# Shaping a nanobody against a tapeworm protein

The starting design is a 118-residue nanobody (VHH) set against metallo-beta-lactamase domain-containing protein 1 from Schistocephalus solidus. Every structure and binding outcome here is computed, not measured.

Target: MYRFVCVRPGNANTSSDGIFSAECSISLILGAFNILFDPGSPWDGLLITKMLSDHGLKSSEVAFVVCSHPHIDHVGNLNFFPDATIVVGTEVTKHDELYQHPISYNNPFRIDDKVEIIFTPGHTESDVSLVVRDTEDYGTVVLTGDVFENEHDIGQPSLWMNNSINPALQDQSRKNLLKIADYIVPGHGAAFHVSDVSNII

Starting design: QVQLVESGGGLVQPGGSLRLSCVDSRSIFSRYSKNWYRQAPGKERELVAALSYTGTPFYADSVKGRFTISRDNAKNTVYLQMRDLKPEDTAVYYCNLKSELSRFGLPWGQGTQVTVSS

Folding the sequences together gives this model.
């Protein structure tokens, strides 16, 4: 049985001076395989290692590091996990092997019978989401990166549409994820129960 | 200095048509998604139409069936054909180009005013 651990809920804002600041959500999935999802910006390494240590883990015990898409705030700290299977968007590598069949609609990356990485494009052309079934406290947890920016983007679509490379694809990815998730971890906000937002859909 | 240039706005009666154009002088136009936004006075800027660099269109619900986005990569131009214009379409219209490699689009142009009134 897998457990979801929030390392940090994400955020994003623009100051009055027009300066955009963002921190992505950083998440751990603990169980048969330990998985780090969206390893943050370069300066988040101490936060990640402290959270691993709080759960009795070394970085060497993380089997998978999954970056939802290749934006700068979602791809940090990979050098701490040299023996992990590393996923950046649809690309999968372990050590110096680059897998020849990237993640696609017809080629999800299955970790086990409860955990898979699926193709959910639209924020970029290469977004993936992590699906974790039968979690201890949350049912099916889906970690989406920026396919969902935060829980408020359901009621205010401009929050995700304005950042989308392909809004038609992202809309379809969002709909597909809402069908399977009980609990969504968005890219720049706190995780939320799908039942809490289903009245707005 | 390289910038986006919108044109084709104007004053039109309800039910009328306009075609907006946006020209980008940079040579990387084909690799960007193409977007039209509008901003009415006192409102936030909203996405109206988008065209992925592979050609997939998207339209806001308020304009579906009335507006058509298209491109000419050889001329570095994106178009917005607007038909059946309504008073609520009155706004400054902006184009914006986005790369998948960055969260932000390119700098905004000055926009083109569309006014729909009898």
């Amino acid at each position: 049985m897998y457990r979801f651990v929030c390392v940090r809920p994400g955020n994003a804002n623009t100051s009055s001076d027009g300066i955009f600041s963002a921190e992505c959500s950083i998440s751990l999935i603990l169980g048969a395989f330990n998985i780090l999802f969206d390893p943050g910006s370069p300066w988040d390494g101490l936060l990640i290692t402290k959270m691993l240590s709080d759960h009795g883990l070394k970085s060497s015990e993380v089997a998978f590091v999954v970056c939802s898409h290749p934006h700068i705030d979602h791809v940090g700290n990979l050098n701490f996990f040299p023996d992990a299977t590393i996923v950046v968007g649809t690309e999968v590598t372990k050590h110096d092997e680059l897998y020849q069949h990237p993640i696609s609609y017809n080629n999800p990356f299955r970790i086990d019978d409860k955990v898979e990485i699926i193709f959910t494009p639209g924020h970029t052309e290469s977004d993936v989401s992590l699906v974790v079934r039968d979690t201890e406290d949350y049912g099916t947890v889906v970690l989406t990166g920026d396919v969902f920016e935060n829980e408020h983007d359901i009621g205010q679509p401009s929050l995700w549409m304005n950042n989308s490379i392909n809004p038609a694809l992202q809309d379809q990815s969002r709909k597909n994820l809402l069908k399977i998730a009980d609990y969504i971890v968005p890219g720049h906000g706190a995780a939320f129960h799908v039942s809490d937002v289903s009245n707005i859909i | 200095q390289v910038q986006l240039v919108e044109s084709g706005g104007g004053l039109v009666q309800p039910g009328g048509s306009l075609r907006l154009s946006c020209v980008d002088s940079r040579s990387i136009f084909s690799r960007y998604s193409k977007n039209w936004y509008r901003q009415a006075p006192g409102k936030e800027r909203e996405l109206v139409a988008a065209l992925s660099y592979t050609g997939t269109p998207f339209y806001a619900d308020s304009v579906k069936g009335r507006f058509t986005i298209s491109r000419d990569n050889a001329k570095n131009t994106v178009y917005l054909q607007m038909r059946d214009l309504k008073p609520e379409d009155t706004a400054v219209y902006y184009c914006n180009l986005k790369s998948e490699l960055s969260r932000f689009g390119l700098p905004w142009g000055q926009g083109t005013q569309v006014t729909v009134s009898s």

Numbering runs sequentially along each chain and follows no antibody scheme.

The nanobody lies across target residues 161–168. Binder Y37 rests on target N162 and binder S33 on target I165, while binder L47, A50 and F58 gather around target P167. Binder K98 hydrogen-bonds to the backbone of target N162. Elsewhere, binder Y53 and E100 meet target E125, binder R103 forms salt bridges with target D146 and E149, and both R103 and its neighbour F104 lean on target F20.

Each variant is made from, and compared with, the best design so far, called the parent. All substitutions are in the binder.

## 1. Y53F + R103Y

Y53F + R103Y is predicted to weaken binding, so the parent stays. Phenylalanine lacks the hydroxyl that Y53 offers target E125, and tyrosine cannot reproduce the salt bridges to target D146 and E149. Either loss could matter, but the variant has no reliable modelled position.

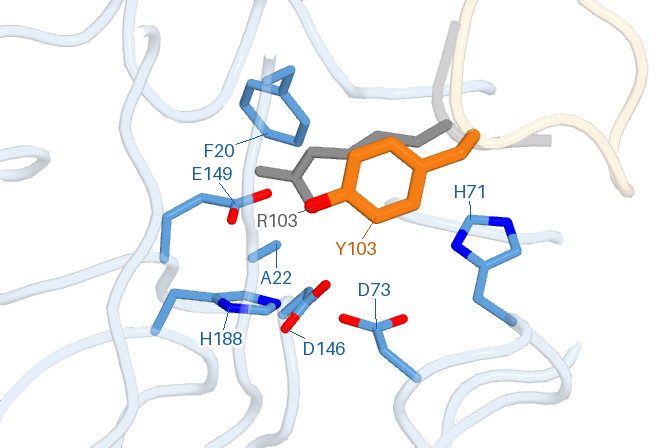
R103Y near target F20, D146 and E149, with the old side chain gray, the new one orange and target residues blue. Only one of the repeated predictions is pictured each time, with dashes for its possible hydrogen bonds; some don't hold up in repeat predictions, and the text doesn't count them.

## 2. S33F + T56R + S99N

With S33F + T56R + S99N, predicted binding suffers, and the parent is kept. The original side chains are small and lie by target I165 and N166. Larger ones may crowd this loop, although the new contacts are too uncertain to read.

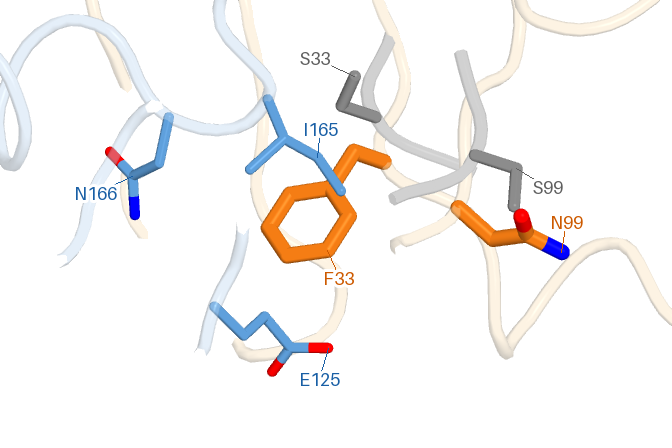
S33F and S99N beside target E125, I165 and N166.

## 3. S33T + Y53F

The conservative pair S33T + Y53F is expected to weaken binding and is dropped. Threonine adds a methyl group beside target I165, while phenylalanine gives up the hydrogen bond to target E125. With no dependable model of the complex, neither can be singled out.

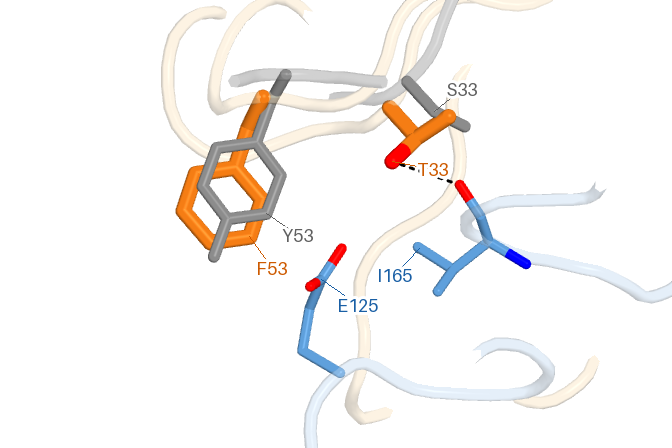
Y53F and S33T with target E125 and I165.

## 4. S33G + F104W

Engineered into the parent, S33G + F104W loosens predicted binding and is not retained. Glycine removes the side chain resting on target I165, and tryptophan enlarges the ring against target F20. Poorer packing is plausible, but the variant's placement is unresolved.

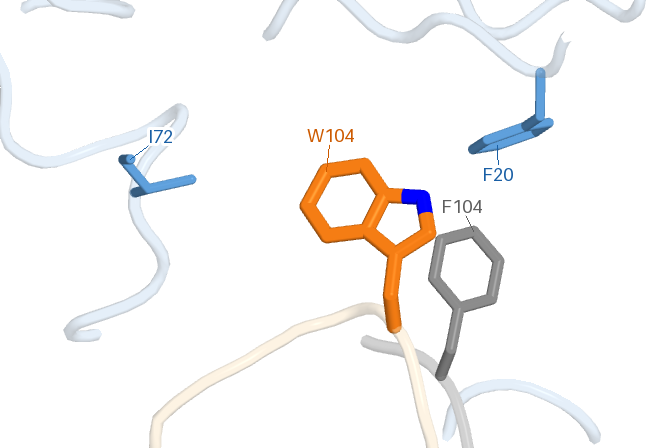
F104W beside target F20 and I72.

## 5. T56D + P57L + E100D

T56D + P57L + E100D strengthens predicted binding and becomes the parent. Where T56 only grazes target N166, D56 hydrogen-bonds to it, a carboxylate being a natural partner for an amide. Position 57 remains peripheral. The shorter D100 still holds target T124 and the backbone of target E125, but releases target H71 and I165.

Binder S33 and K98 also gain hydrogen bonds to the backbone of target I165 and S164, respectively. This suggests a better-seated loop, with the credit belonging to the set.

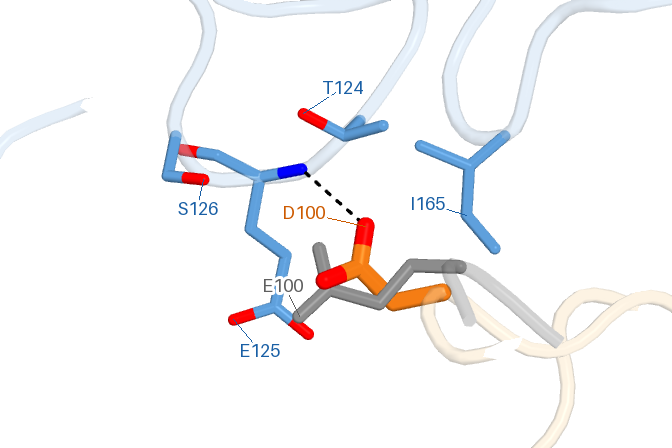
E100D among target T124, E125, S126 and I165.

## 6. D56E + S102A + F104Y

For D56E + S102A + F104Y, computed binding suffers badly, and the parent stands. Glutamate may overreach target N166, alanine removes a hydroxyl near target H71, and tyrosine adds one by target F20. No trustworthy arrangement emerges to test these ideas.

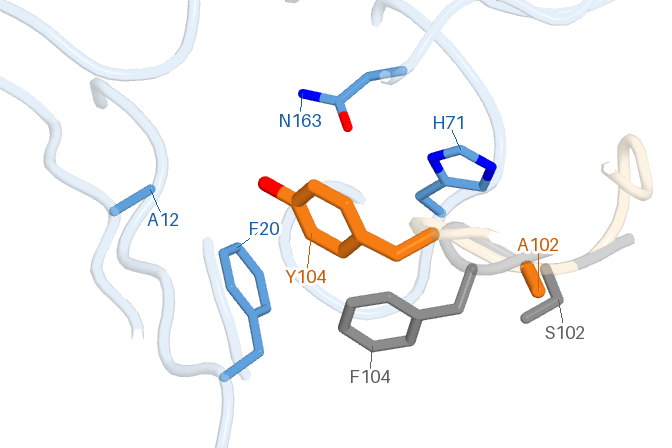
F104Y and S102A near target F20, H71 and N163.

## 7. D100N + R103L

The charge-removing pair D100N + R103L greatly weakens predicted binding and is discarded. Asparagine should ease the repulsion between binder D100 and target E125, but leucine forfeits the salt bridge to target D146. Any relief seems outweighed, though the altered interface cannot be modelled reliably.

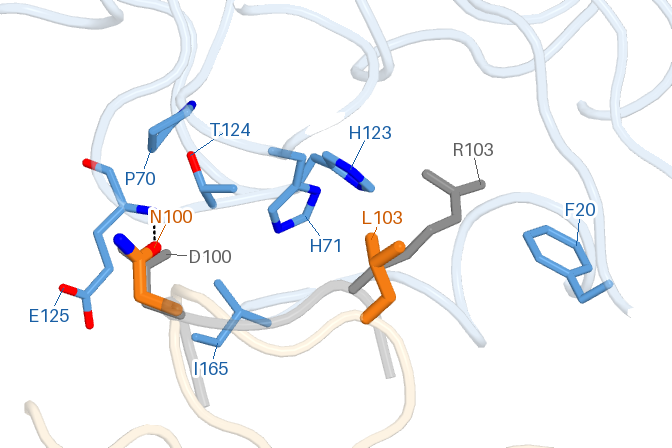
D100N and R103L with target F20, H71, T124 and E125.

## 8. D56T + F104W

Introduced into the parent, D56T + F104W loosens modelled binding, so neither is kept. T56 still hydrogen-bonds to target N166, and W104 still lies against target F20. Further away, binder Y53 loses its hydrogen bond to target E125, and the charge of binder D100 no longer sits near that residue. A shift in seating may explain what the local contacts do not.

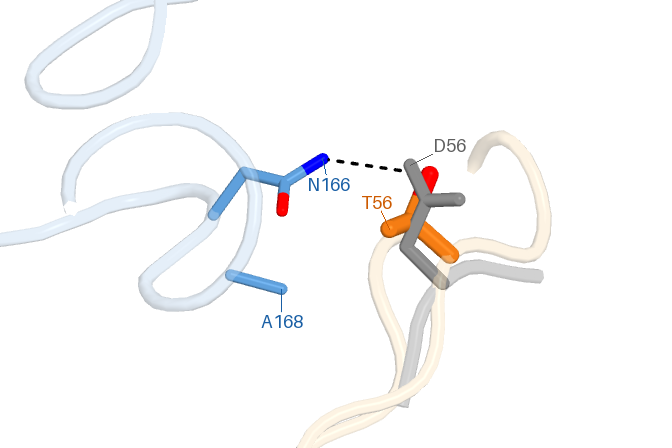
D56T beside target N166 and A168.

## 9. D56P + F58V

D56P + F58V is predicted to weaken binding sharply, leaving the parent in place. Proline cannot supply the side-chain hydrogen bond to target N166, and valine offers target M161 and P167 much less hydrophobic surface than phenylalanine. Both are plausible costs, but how the variant sits is unclear.

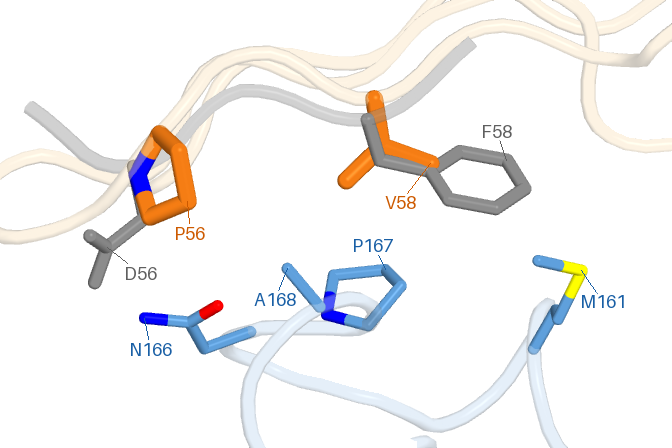
F58V and D56P facing target M161, N166, P167 and A168.

## 10. T54V + L57I + S99R

With T54V + L57I + S99R, predicted binding is essentially unaffected, and the parent continues. Position 54 loses a faint contact with target N166, while positions 57 and 99 still only brush target A168 and I165. Binder K98 loses its bond to target S164 without evident net cost. These edge positions appear to accommodate such changes.

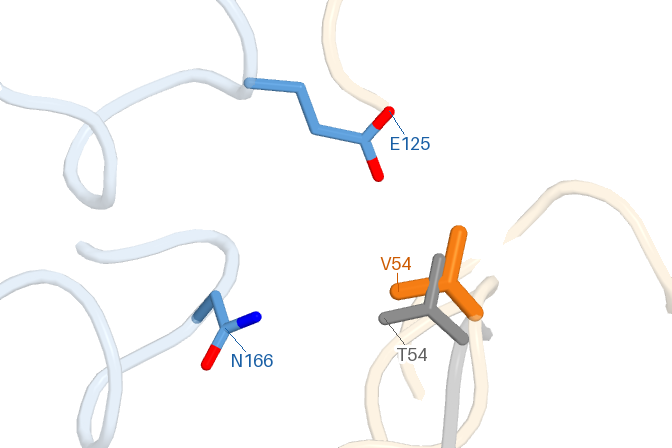
T54V near target E125 and N166.

## 11. S33T + K98P

The CDR1 and CDR3 pair S33T + K98P severely weakens computed binding and is set aside. In the parent, S33 bonds to the backbone of target I165, and K98 to that of target N162 and S164. Proline removes lysine's long hydrogen-bond donor and may distort the base of CDR3, while threonine may crowd its site. The variant finds no convincing placement.

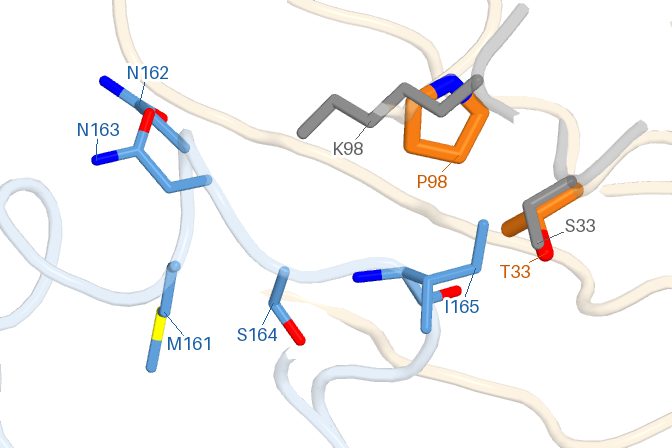
K98P and S33T, laid onto the parent's pose, beside target M161 through I165.

## 12. Y53R + S99N

Built into the parent, Y53R + S99N tightens predicted binding, and both are carried forward. Arginine replaces tyrosine's hydrogen bond to target E125 with a salt bridge, while N99, like serine, hardly reaches target I165. Charge pairing is the likelier explanation, though it is not tested alone.

The gain comes despite lost bonds from binder S33 and K98 to target I165 and S164. Binder R103 also leaves target D146 and settles against target H71.

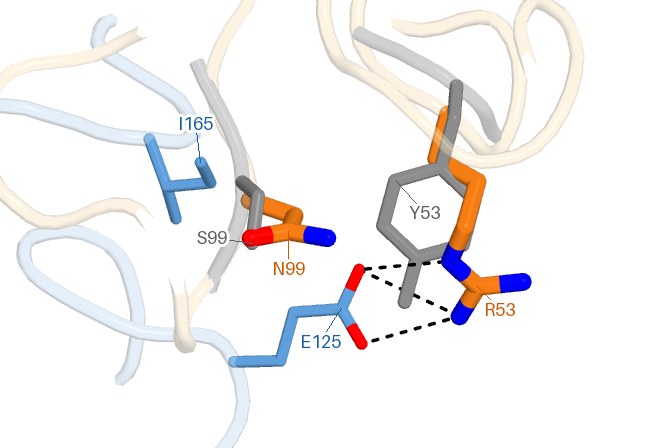
Y53R and S99N with target E125 and I165.

## 13. S52T + R103G

S52T + R103G is expected to weaken binding greatly and is not adopted. T52 still touches target N166 but lacks serine's hydrogen bond to it. Glycine gives up arginine's packing against target H71 and its salt bridge, now with target D73. Binder A50 also parts from target P167. Losses in both regions probably contribute.

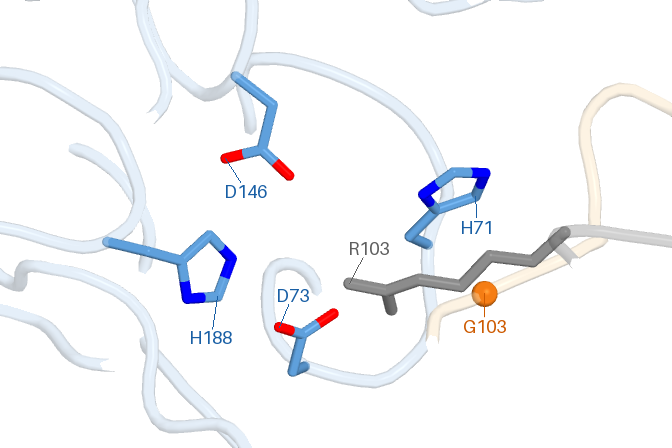
R103G near target H71, D73, D146 and H188.

## 14. S52A + F58R + D100T

In the case of S52A + F58R + D100T, predicted binding suffers heavily, and the parent remains. Alanine removes the hydroxyl facing target N166, arginine brings charge to the nonpolar target M161 and P167, and threonine replaces the carboxylate by the backbone of target E125. Any could be responsible, and the modelled complex is too uncertain to say which.

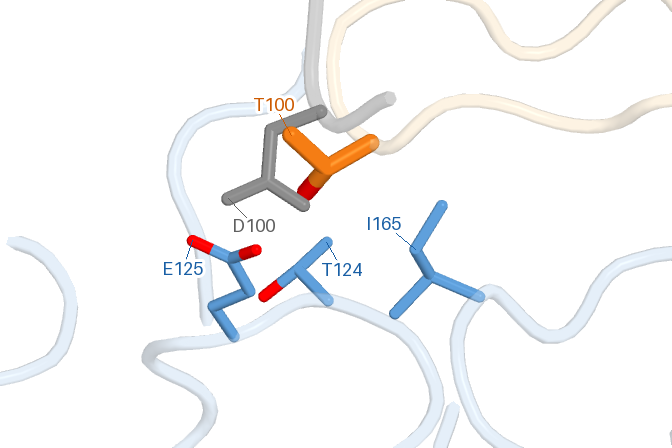
D100T beside target T124, E125 and I165.

## 15. F29L + L101S

The side-chain-trimming pair F29L + L101S strengthens predicted binding and gives the new parent. Neither position makes lasting contact with the target before or after, so direct contacts do not explain this. Binder S33 regains its bond to the backbone of target I165, and binder F58 extends onto target A168, suggesting an indirect effect on loop shape.

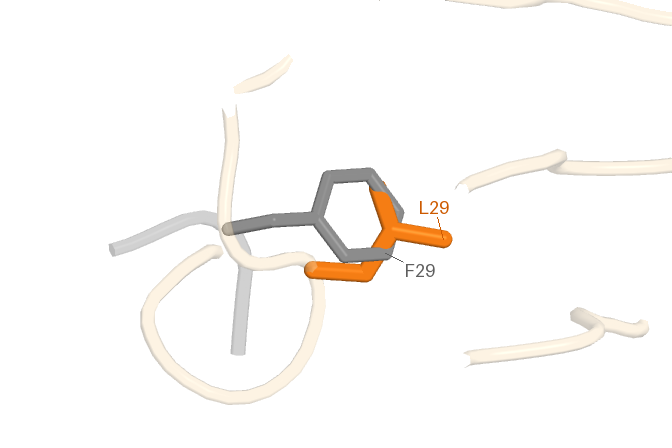
F29L, with no target residue close enough to be drawn.

## 16. F58W + K98N

Placed in the parent, F58W + K98N loosens computed binding drastically and is discarded. Tryptophan covers the same target residues as phenylalanine. The short N98, however, only skims target N162, S164 and I165, losing lysine's hydrogen bonds and packing. Binder R45 and S52 lose bonds to target N162 and N166, and new contacts from CDR3 to target H71 and D146 do not compensate. K98N is the stronger suspect, but F58W is not cleared.

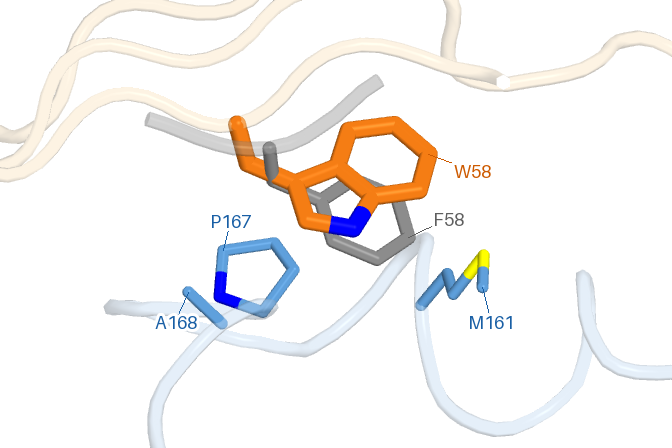
F58W against target M161, P167 and A168.

## 17. D56S + F104N

D56S + F104N weakens predicted binding by a wide margin, so the parent holds. Serine fails to keep the hydrogen bond to target N166, and the polar N104 abandons target F20. Binder S33 also loses its bond to target I165. Both replacements seem too short to do their predecessors' work.

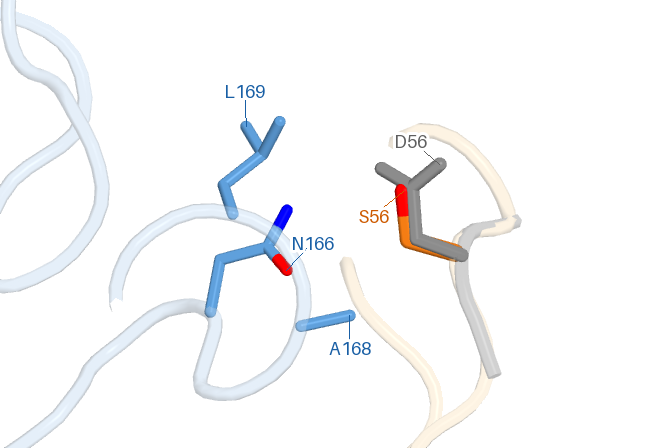
D56S near target N166, A168 and L169.

## 18. R53S + L57S + N99P

With R53S + L57S + N99P, modelled binding suffers, and the parent is retained. S53 loses the salt bridge to target E125, a likely cost, while positions 57 and 99 stay marginal. Binder R103 moves from target H71 and D73 to target F20 and D146, and binder R45 loses its bond to target N162. Reshaping of CDR3 by proline may therefore contribute too.

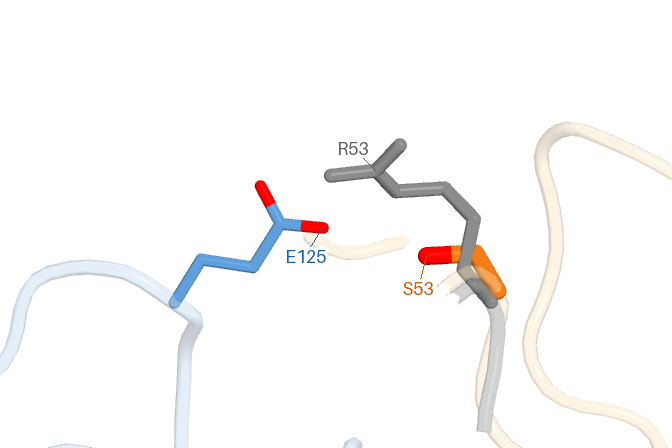
R53S beside target E125.

## The best design and what the target wants

Variant 15 is the best overall, with far better predicted binding than the start. It carries F29L + Y53R + T56D + P57L + S99N + E100D + L101S.

Final design: QVQLVESGGGLVQPGGSLRLSCVDSRSILSRYSKNWYRQAPGKERELVAALSRTGDLFYADSVKGRFTISRDNAKNTVYLQMRDLKPEDTAVYYCNLKNDSSRFGLPWGQGTQVTVSS

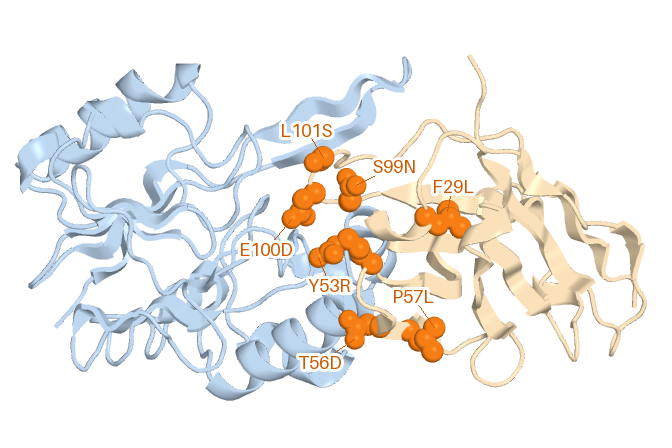
The final complex, with the target pale blue, the binder pale orange and side chains that differ from the start as orange spheres.

The predictions favor a binder that matches both the polar and nonpolar parts of target residues 161–168. A small S33 and a long K98 donate hydrogen bonds to that backbone, helped by framework Y37 and R45, while binder S52 and D56 engage target N166. Binder L47, A50 and an aromatic F58 cover the hydrophobic patch formed by target M161 and P167.

Beyond this stretch, they favor positive charge facing the target's acids: binder R53 at target E125, and binder R103 at target D73, alongside target H71. Binder D100 fits against the backbone of target E125 despite the like charge, and binder F104 supplies a plain aromatic ring for target F20.

Because substitutions always come in groups, these preferences are inferences. The predictions argue against shortening binder K98, removing the arginines at 53 and 103, or replacing S33, S52, D56, F58 or F104, even with close relatives. They leave more room at the binder's periphery, at positions 29, 54, 57, 99 and 101, where changes may help through loop shape.